A phenylalanine on a loop, offering its ring to whatever docks against it, was the most distinctive residue of this site. The target was an S1 motif domain-containing protein from Actinomycetes, and the binder a helical minibinder of 94 residues. Every structure and binding effect here was computed, and only experiments could confirm them.

The target sequence: MQQVGQIVRGRVTKLVPFGAFVRIEDRRDGFEGLVHNTELAAGQVDKPEDIVQVGDDLRVKIIDVDPKRRRITLSRKQAIAAG

The starting binder: MSEKEVFKELKKLLKKVKKIIEKLPEEKREVALEVYKSAAKTLEEGESFSRIEMEYRAAYFYLRDKYDDPSEVIKELIEAFEKALKVVEKKLSQ

This is the structural model for those sequences.
């Protein structure tokens, strides 16, 4: 079960204008979450491709879970801050 | 609604989105076109409905944030994305 506050590894699957989708389990049916631009790095992020690319392996922190909507929100900058 | 029917309805709504974008002045199209192209590609690739919901929800709010002058055409655009989001939310609730 995915829980808020967990730091997990994931792989970037797609970039969109407002962030990056990251698959956080090693399975094809694994959970995907979104890292908004404001959570990709400290400071201003104009485009997600300035920080990450499809295929990148990232450490990300789970910052919100909505199980009814199967939505997971992720943060790269918070995972970096935690070490 | 079957998965095939949901995908057909989403494709129909995205075609409407594209037509609405074409009504915008050219200098206001770039943001909406980028969002539309991403949303259309996600649908074409057959992503899960959870992935579609996450993208379309974030797109809806992104467009509302980027267009703070709510012309009739902009309202039409945002409403079309909201309809697409609601179609996928309904499927996920089943």
């Amino acid at each position: 079960m995915q829980q808020v506050g967990q730091i997990v590894r994931g792989r970037v699957t797609k970039l969109v204008p407002f962030g990056a989708f990251v698959r956080i389990e090693d399975r094809r049916d694994g959970f995907e979450g979104l890292v908004h631009n404001t959570e990709l790095a400290a400071g201003q992020v104009d485009k997600p491709e300035d920080i990450v690319q499809v295929g990148d392996d990232l450490r990300v922190k789970i910052i919100d879970v909505d199980p009814k909507r199967r939505r997971i929100t992720l943060s790269r900058k918070q995972a970096i801050a935690a070490g | 609604m079957s998965e095939k029917e949901v995908f057909k309805e989403l494709k129909k709504l995205l075609k409407k989105v594209k037509k609405i974008i074409e009504k915008l002045p050219e200098e206001k199209r770039e943001v909406a076109l980028e969002v539309y192209k991403s949303a259309a590609k996600t649908l074409e690739e057959g992503e899960s409905f959870s992935r579609i919901e996450m993208e379309y929800r974030a797109a809806y709010f992104y467009l509302r944030d980027k267009y703070d002058d709510p012309s009739e055409v902009i309202k039409e655009l945002i409403e079309a994305f909201e309809k697409a989001l609601k179609v996928v939310e309904k499927k996920l609730s089943q």

The binder's third helix lay across the target's Phe18, Val16 and Phe21, between Lys14 and Glu32 on one side and Arg70 and Arg71 on the other. Each round mutated the binder and compared the result with the baseline, the best design up to then.

## Round 1

Arg51 to Val with Met54 to Gln seemed to leave predicted affinity higher, and became the baseline. Both sat on the third helix. Arg51 had paired with the target's Glu32 but crowded the like-charged Lys14, whereas valine simply rested against Phe21 and Glu32. Gln54 kept methionine's packing on Phe21 and Arg71 and added a hydrogen bond to the Glu32 backbone. Either mutation could have helped.

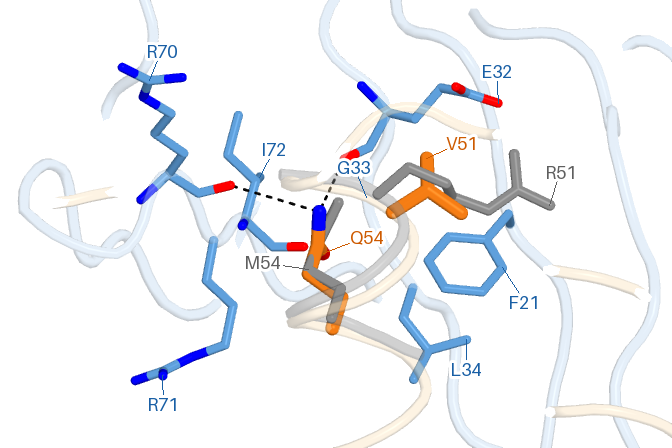
Arg51 to Val and Met54 to Gln near the target's Phe21, Glu32 and Arg71, with old side chains gray, new ones orange and target residues blue. Only one of the repeated predictions is pictured each time, with dashes for its possible hydrogen bonds; the text counts only contacts that most of the models share.

## Round 2

Under Asp69 to Lys, computed affinity held steady, and the baseline stood. Neither side chain at this binder loop position made lasting contact with the target.

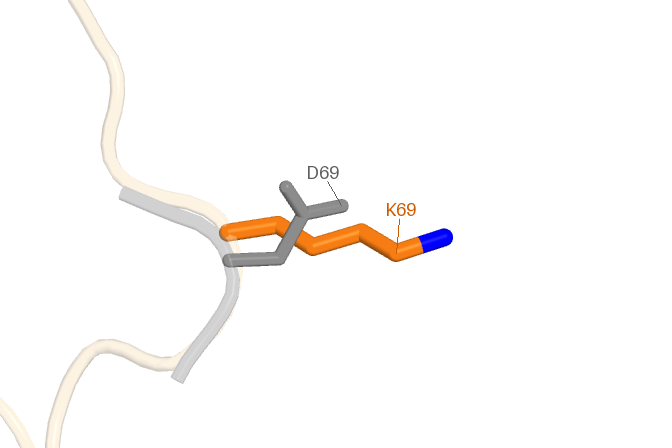
Asp69 to Lys, with no target residue near enough to draw.

## Round 3

The variant with Gln54 to Phe and Arg57 to Tyr was modelled as a severely compromised binder, with no reliable docking. Gln54 had bonded to the target's backbone, and Arg57 had lain against its Arg71. Phenylalanine could not supply that bond, and the rings may have been too bulky.

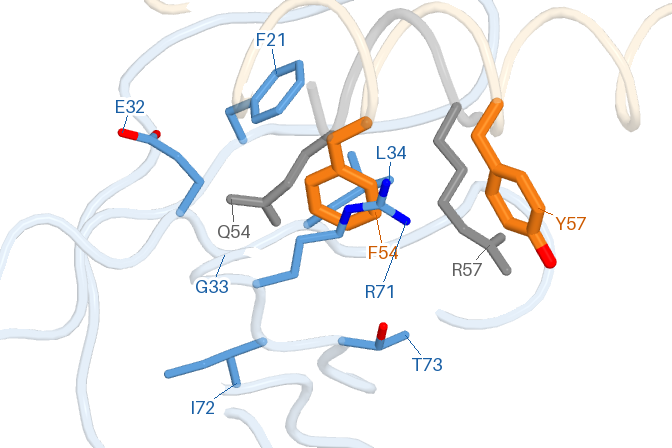
Gln54 to Phe and Arg57 to Tyr near the target's Phe21, Glu32 and Arg71.

## Round 4

Glu89 to Phe appeared to raise predicted affinity, and was kept. On the fourth helix, a salt bridge to the target's Arg69 gave way to packing against that residue, while Gln54 gained a bond to the target's Ile72 backbone. An aromatic face can suit arginine's flat, charged end, perhaps better than an exposed ion pair.

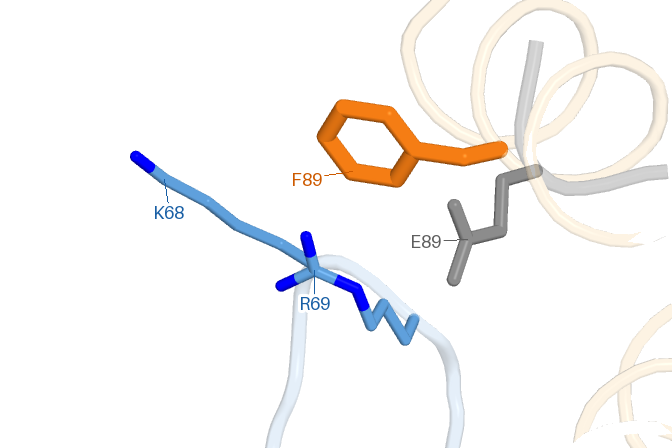
Glu89 to Phe beside the target's Lys68 and Arg69.

## Round 5

Under Ser38 to Gly, Glu45 to Tyr and Glu53 to Gln, expected affinity plunged, and no dependable complex emerged. Ser38 had touched the target's Pro17, while Glu45 and Glu53 had paired with its Lys14 and Arg71. Removing acids that faced basic residues probably hurt, though glycine may also have loosened the second helix.

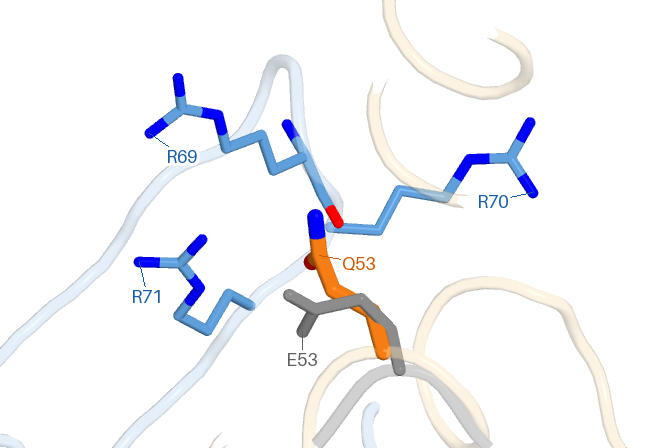
Glu53 to Gln near the target's Arg69, Arg70 and Arg71.

## Round 6

Ser50 to Ala behaved in the predictions as a much weaker binder. Alanine still touched the target's Arg70 but could not hydrogen-bond to its backbone, and Gln54 lost its bonds to the Arg70 and Ile72 backbones too. The serine hydroxyl apparently helped seat the third helix.

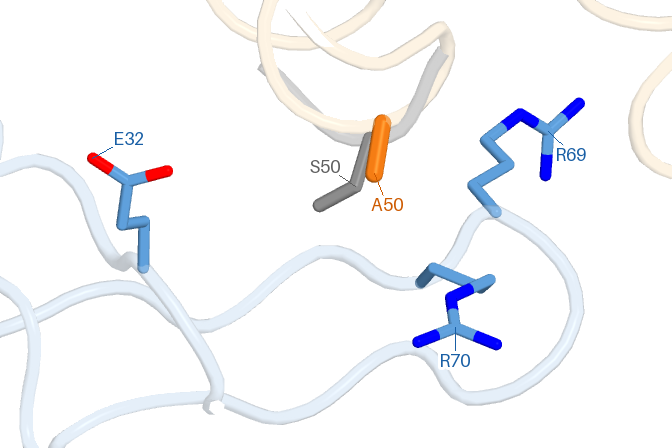
Ser50 to Ala near the target's Glu32, Arg69 and Arg70.

## Round 7

Glu34 to Met with Glu55 to Lys left predicted affinity far lower, with no trustworthy placement of the binder. Its Glu34 had touched the target's Pro17, and Glu55 had packed against Val16, Phe18 and Phe21. A lysine there may have been repelled by nearby Lys14, but neither mutation was tested alone.

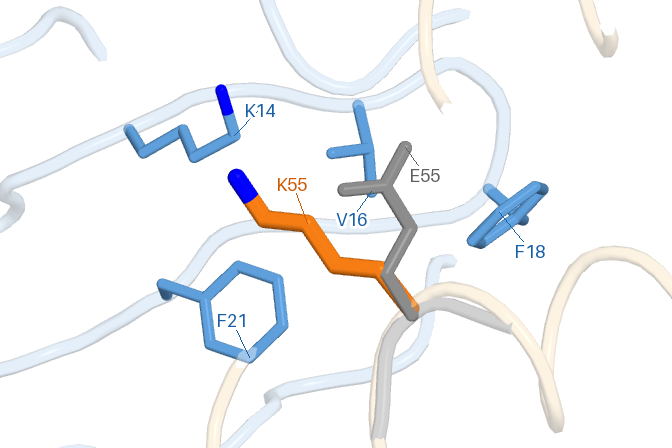
Glu55 to Lys, overlaid on the earlier design's pose, near the target's Lys14, Val16, Phe18 and Phe21.

## Round 8

Under Phe89 to Leu, computed affinity dropped steeply. Leucine still met the target's Arg69, but the binder's Glu53 stopped packing there, and Gln54 traded its bonds to the Arg70 and Ile72 backbones for a bond to Leu34. This suggested that a flat ring mattered more than hydrophobicity.

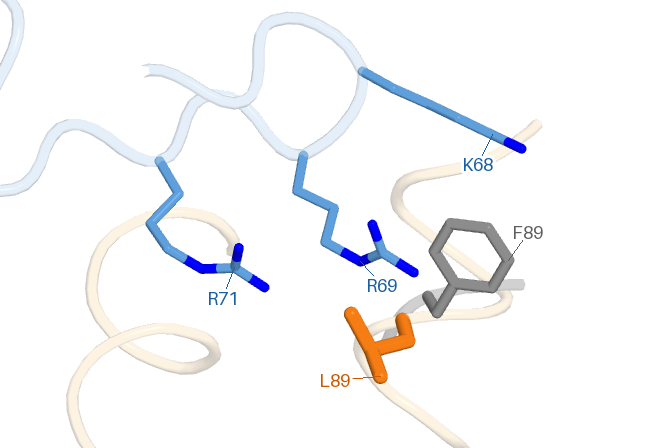
Phe89 to Leu beside the target's Lys68, Arg69 and Arg71.

## Round 9

Glu45 to Lys was modelled as a badly impaired binder. The second helix lost this salt bridge to the target's Lys14, and the new lysine found no stable partner. Placing like charges together probably compounded the loss.

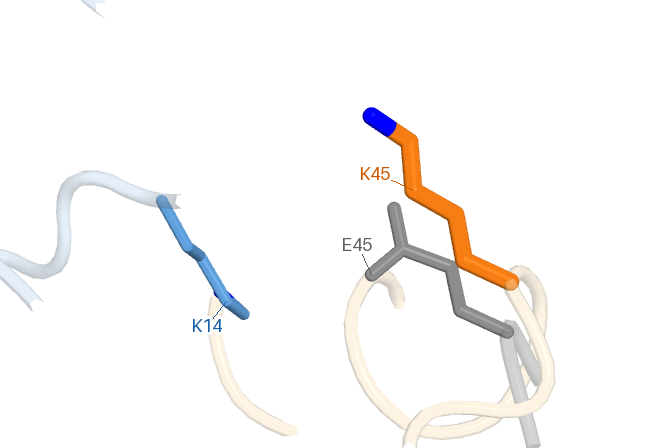
Glu45 to Lys near the target's Lys14.

## Round 10

Phe7 to Arg, Lys41 to Glu and Glu47 to Arg together seemed to lift predicted affinity, and were carried forward. Binder position 7 stayed off the interface, while Glu41 gained a salt bridge to the target's Lys14. In the binder's loop, Glu47 had sat near the like-charged Glu32 of the target. Arg47 paired with it instead, leaned on Lys14 and bonded to the Thr13 backbone. Better charge matching was the likely cause, though no mutation was isolated.

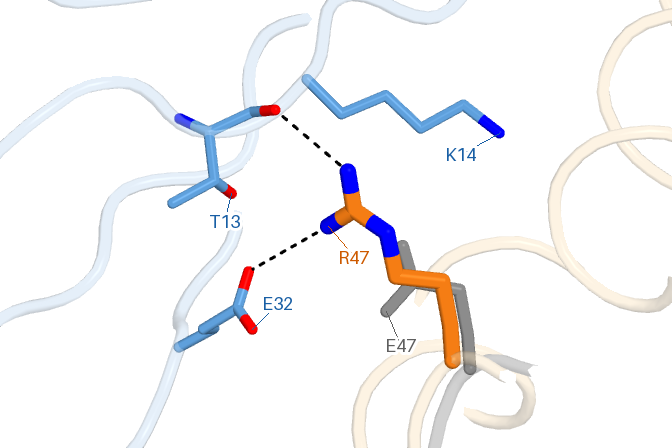
Glu47 to Arg among the target's Thr13, Lys14 and Glu32.

## Round 11

Under Glu27 to Asp and Arg57 to His, expected affinity barely moved, so the baseline remained. Binder position 27 lay away from the target. His57 kept the packing on the target's Arg71 without the charge repulsion, but Gln54 lost its bond to the Leu34 backbone, perhaps offsetting any gain.

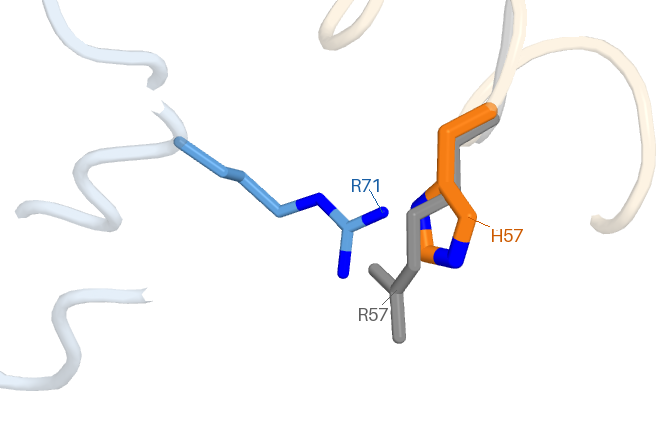
Arg57 to His beside the target's Arg71.

## Round 12

The variant with Arg57 to His, Ala58 to Ser and Tyr62 to Phe came out as a poorer predicted binder. His57 still met the target's Arg71, the other two still met Phe18, and Ser58 added a hydrogen bond to His36. Since His57 had just been tolerated, suspicion fell on the mutations around Phe18.

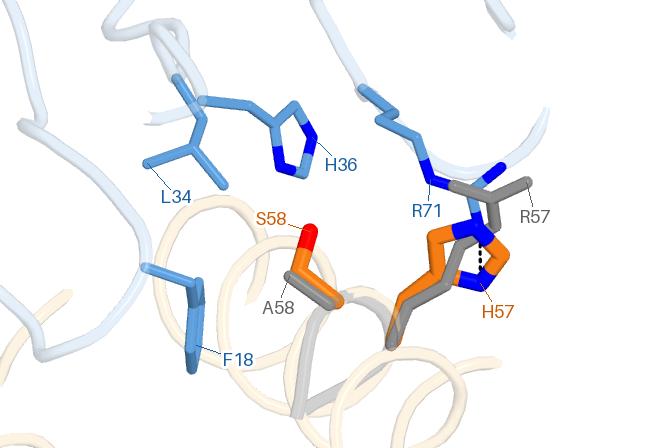
Arg57 to His and Ala58 to Ser near the target's Phe18, His36 and Arg71.

## Round 13

Glu41 to Gln, Phe89 to His and Gln94 to Met appeared to leave computed affinity where it was, and were not adopted. Gln41 only grazed the target's Lys14, suggesting that this salt bridge was dispensable, and the binder's last residue stayed clear. His89 lost touch with the target's Lys68 but kept Arg69, consistent with a preference for flat rings.

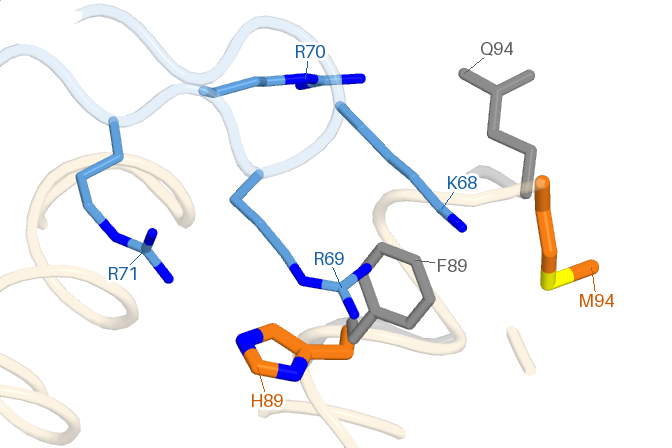
Phe89 to His and Gln94 to Met near the target's Lys68, Arg69 and Arg70.

## Round 14

Under Glu55 to Ala, Ala58 to Glu and Tyr62 to Asp, predicted affinity fell sharply, and the docking became uncertain. All three original side chains had packed around the target's Phe18. Trimming one and making the others acidic probably stripped that ring of its nonpolar cover.

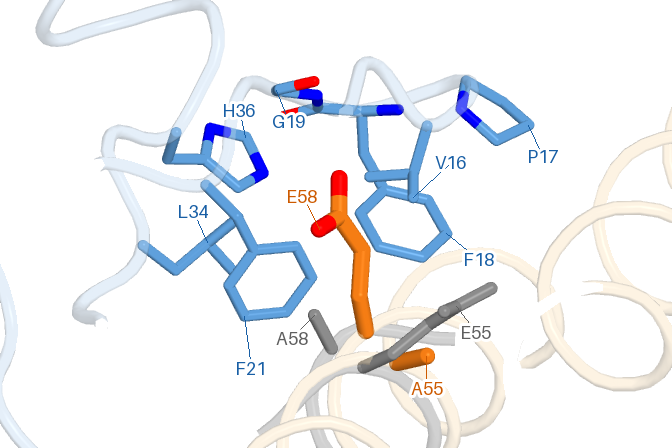
Glu55 to Ala and Ala58 to Glu, overlaid on the earlier design's pose, near the target's Val16, Phe18 and Phe21.

## Round 15

Ala58 to Ser with Ser93 to Glu was modelled as a weaker binder. Binder position 93 made no lasting contact. Ser58 again reached the target's His36, while Gln54 lost its bond to the Ile72 backbone. The new hydrogen bond may not have repaid putting a polar group against Phe18.

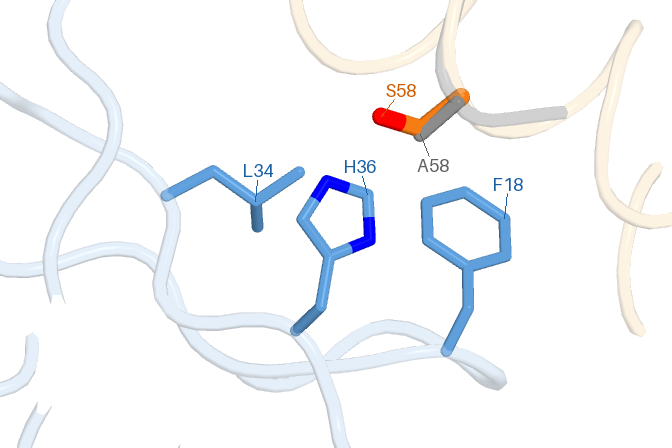
Ala58 to Ser near the target's Phe18, Leu34 and His36.

## Round 16

Tyr62 to Phe seemed to leave predicted affinity lower. Both rings packed against the target's Phe18, so the contacts did not explain why the hydroxyl mattered.

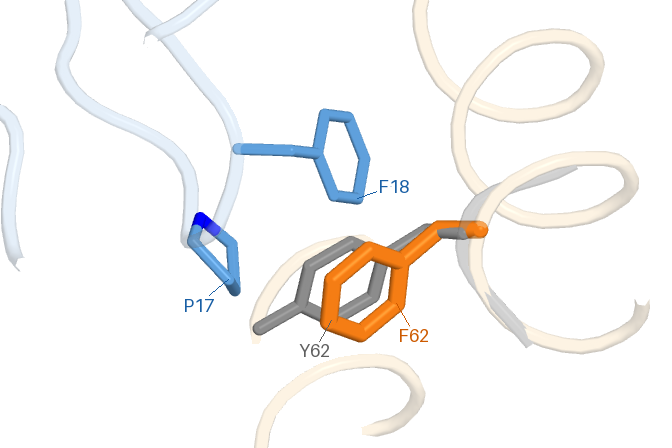
Tyr62 to Phe beside the target's Pro17 and Phe18.

## What the target wanted

The best design came from round 10 and also carried the mutations of rounds 1 and 4. It was predicted to bind far better than the start, with a confidently modelled interface.

Its sequence: MSEKEVRKELKKLLKKVKKIIEKLPEEKREVALEVYKSAAETLEEGRSFSVIEQEYRAAYFYLRDKYDDPSEVIKELIEAFEKALKVVFKKLSQ

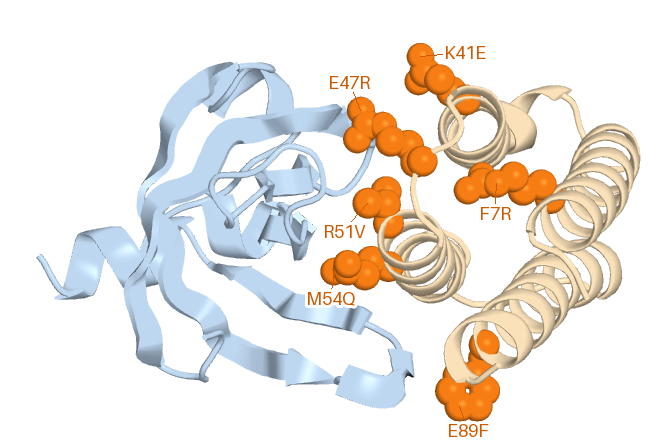
The final complex, with the target pale blue, the binder pale orange and side chains that differ from the start as orange spheres.

The predictions favored a third helix that covered the target's Phe18 and Phe21 with the binder's Val51, Glu55, Ala58, Ala59 and Tyr62, and gripped exposed target backbone through the hydroxyl of Ser50 and the amide of Gln54. Around that core, they favored matched charges: Glu45 facing the target's Lys14, Glu53 facing Arg71 and Arg47 facing Glu32. Binder position 89 did best with an aromatic ring against the target's Arg69.

The clearest things to avoid, each tested alone, were alanine at binder position 50, lysine at 45, leucine at 89 and phenylalanine at 62. Combined mutations also argued, less firmly, against a bulky ring at 54, a positive charge at 55 and polar or acidic side chains at 58.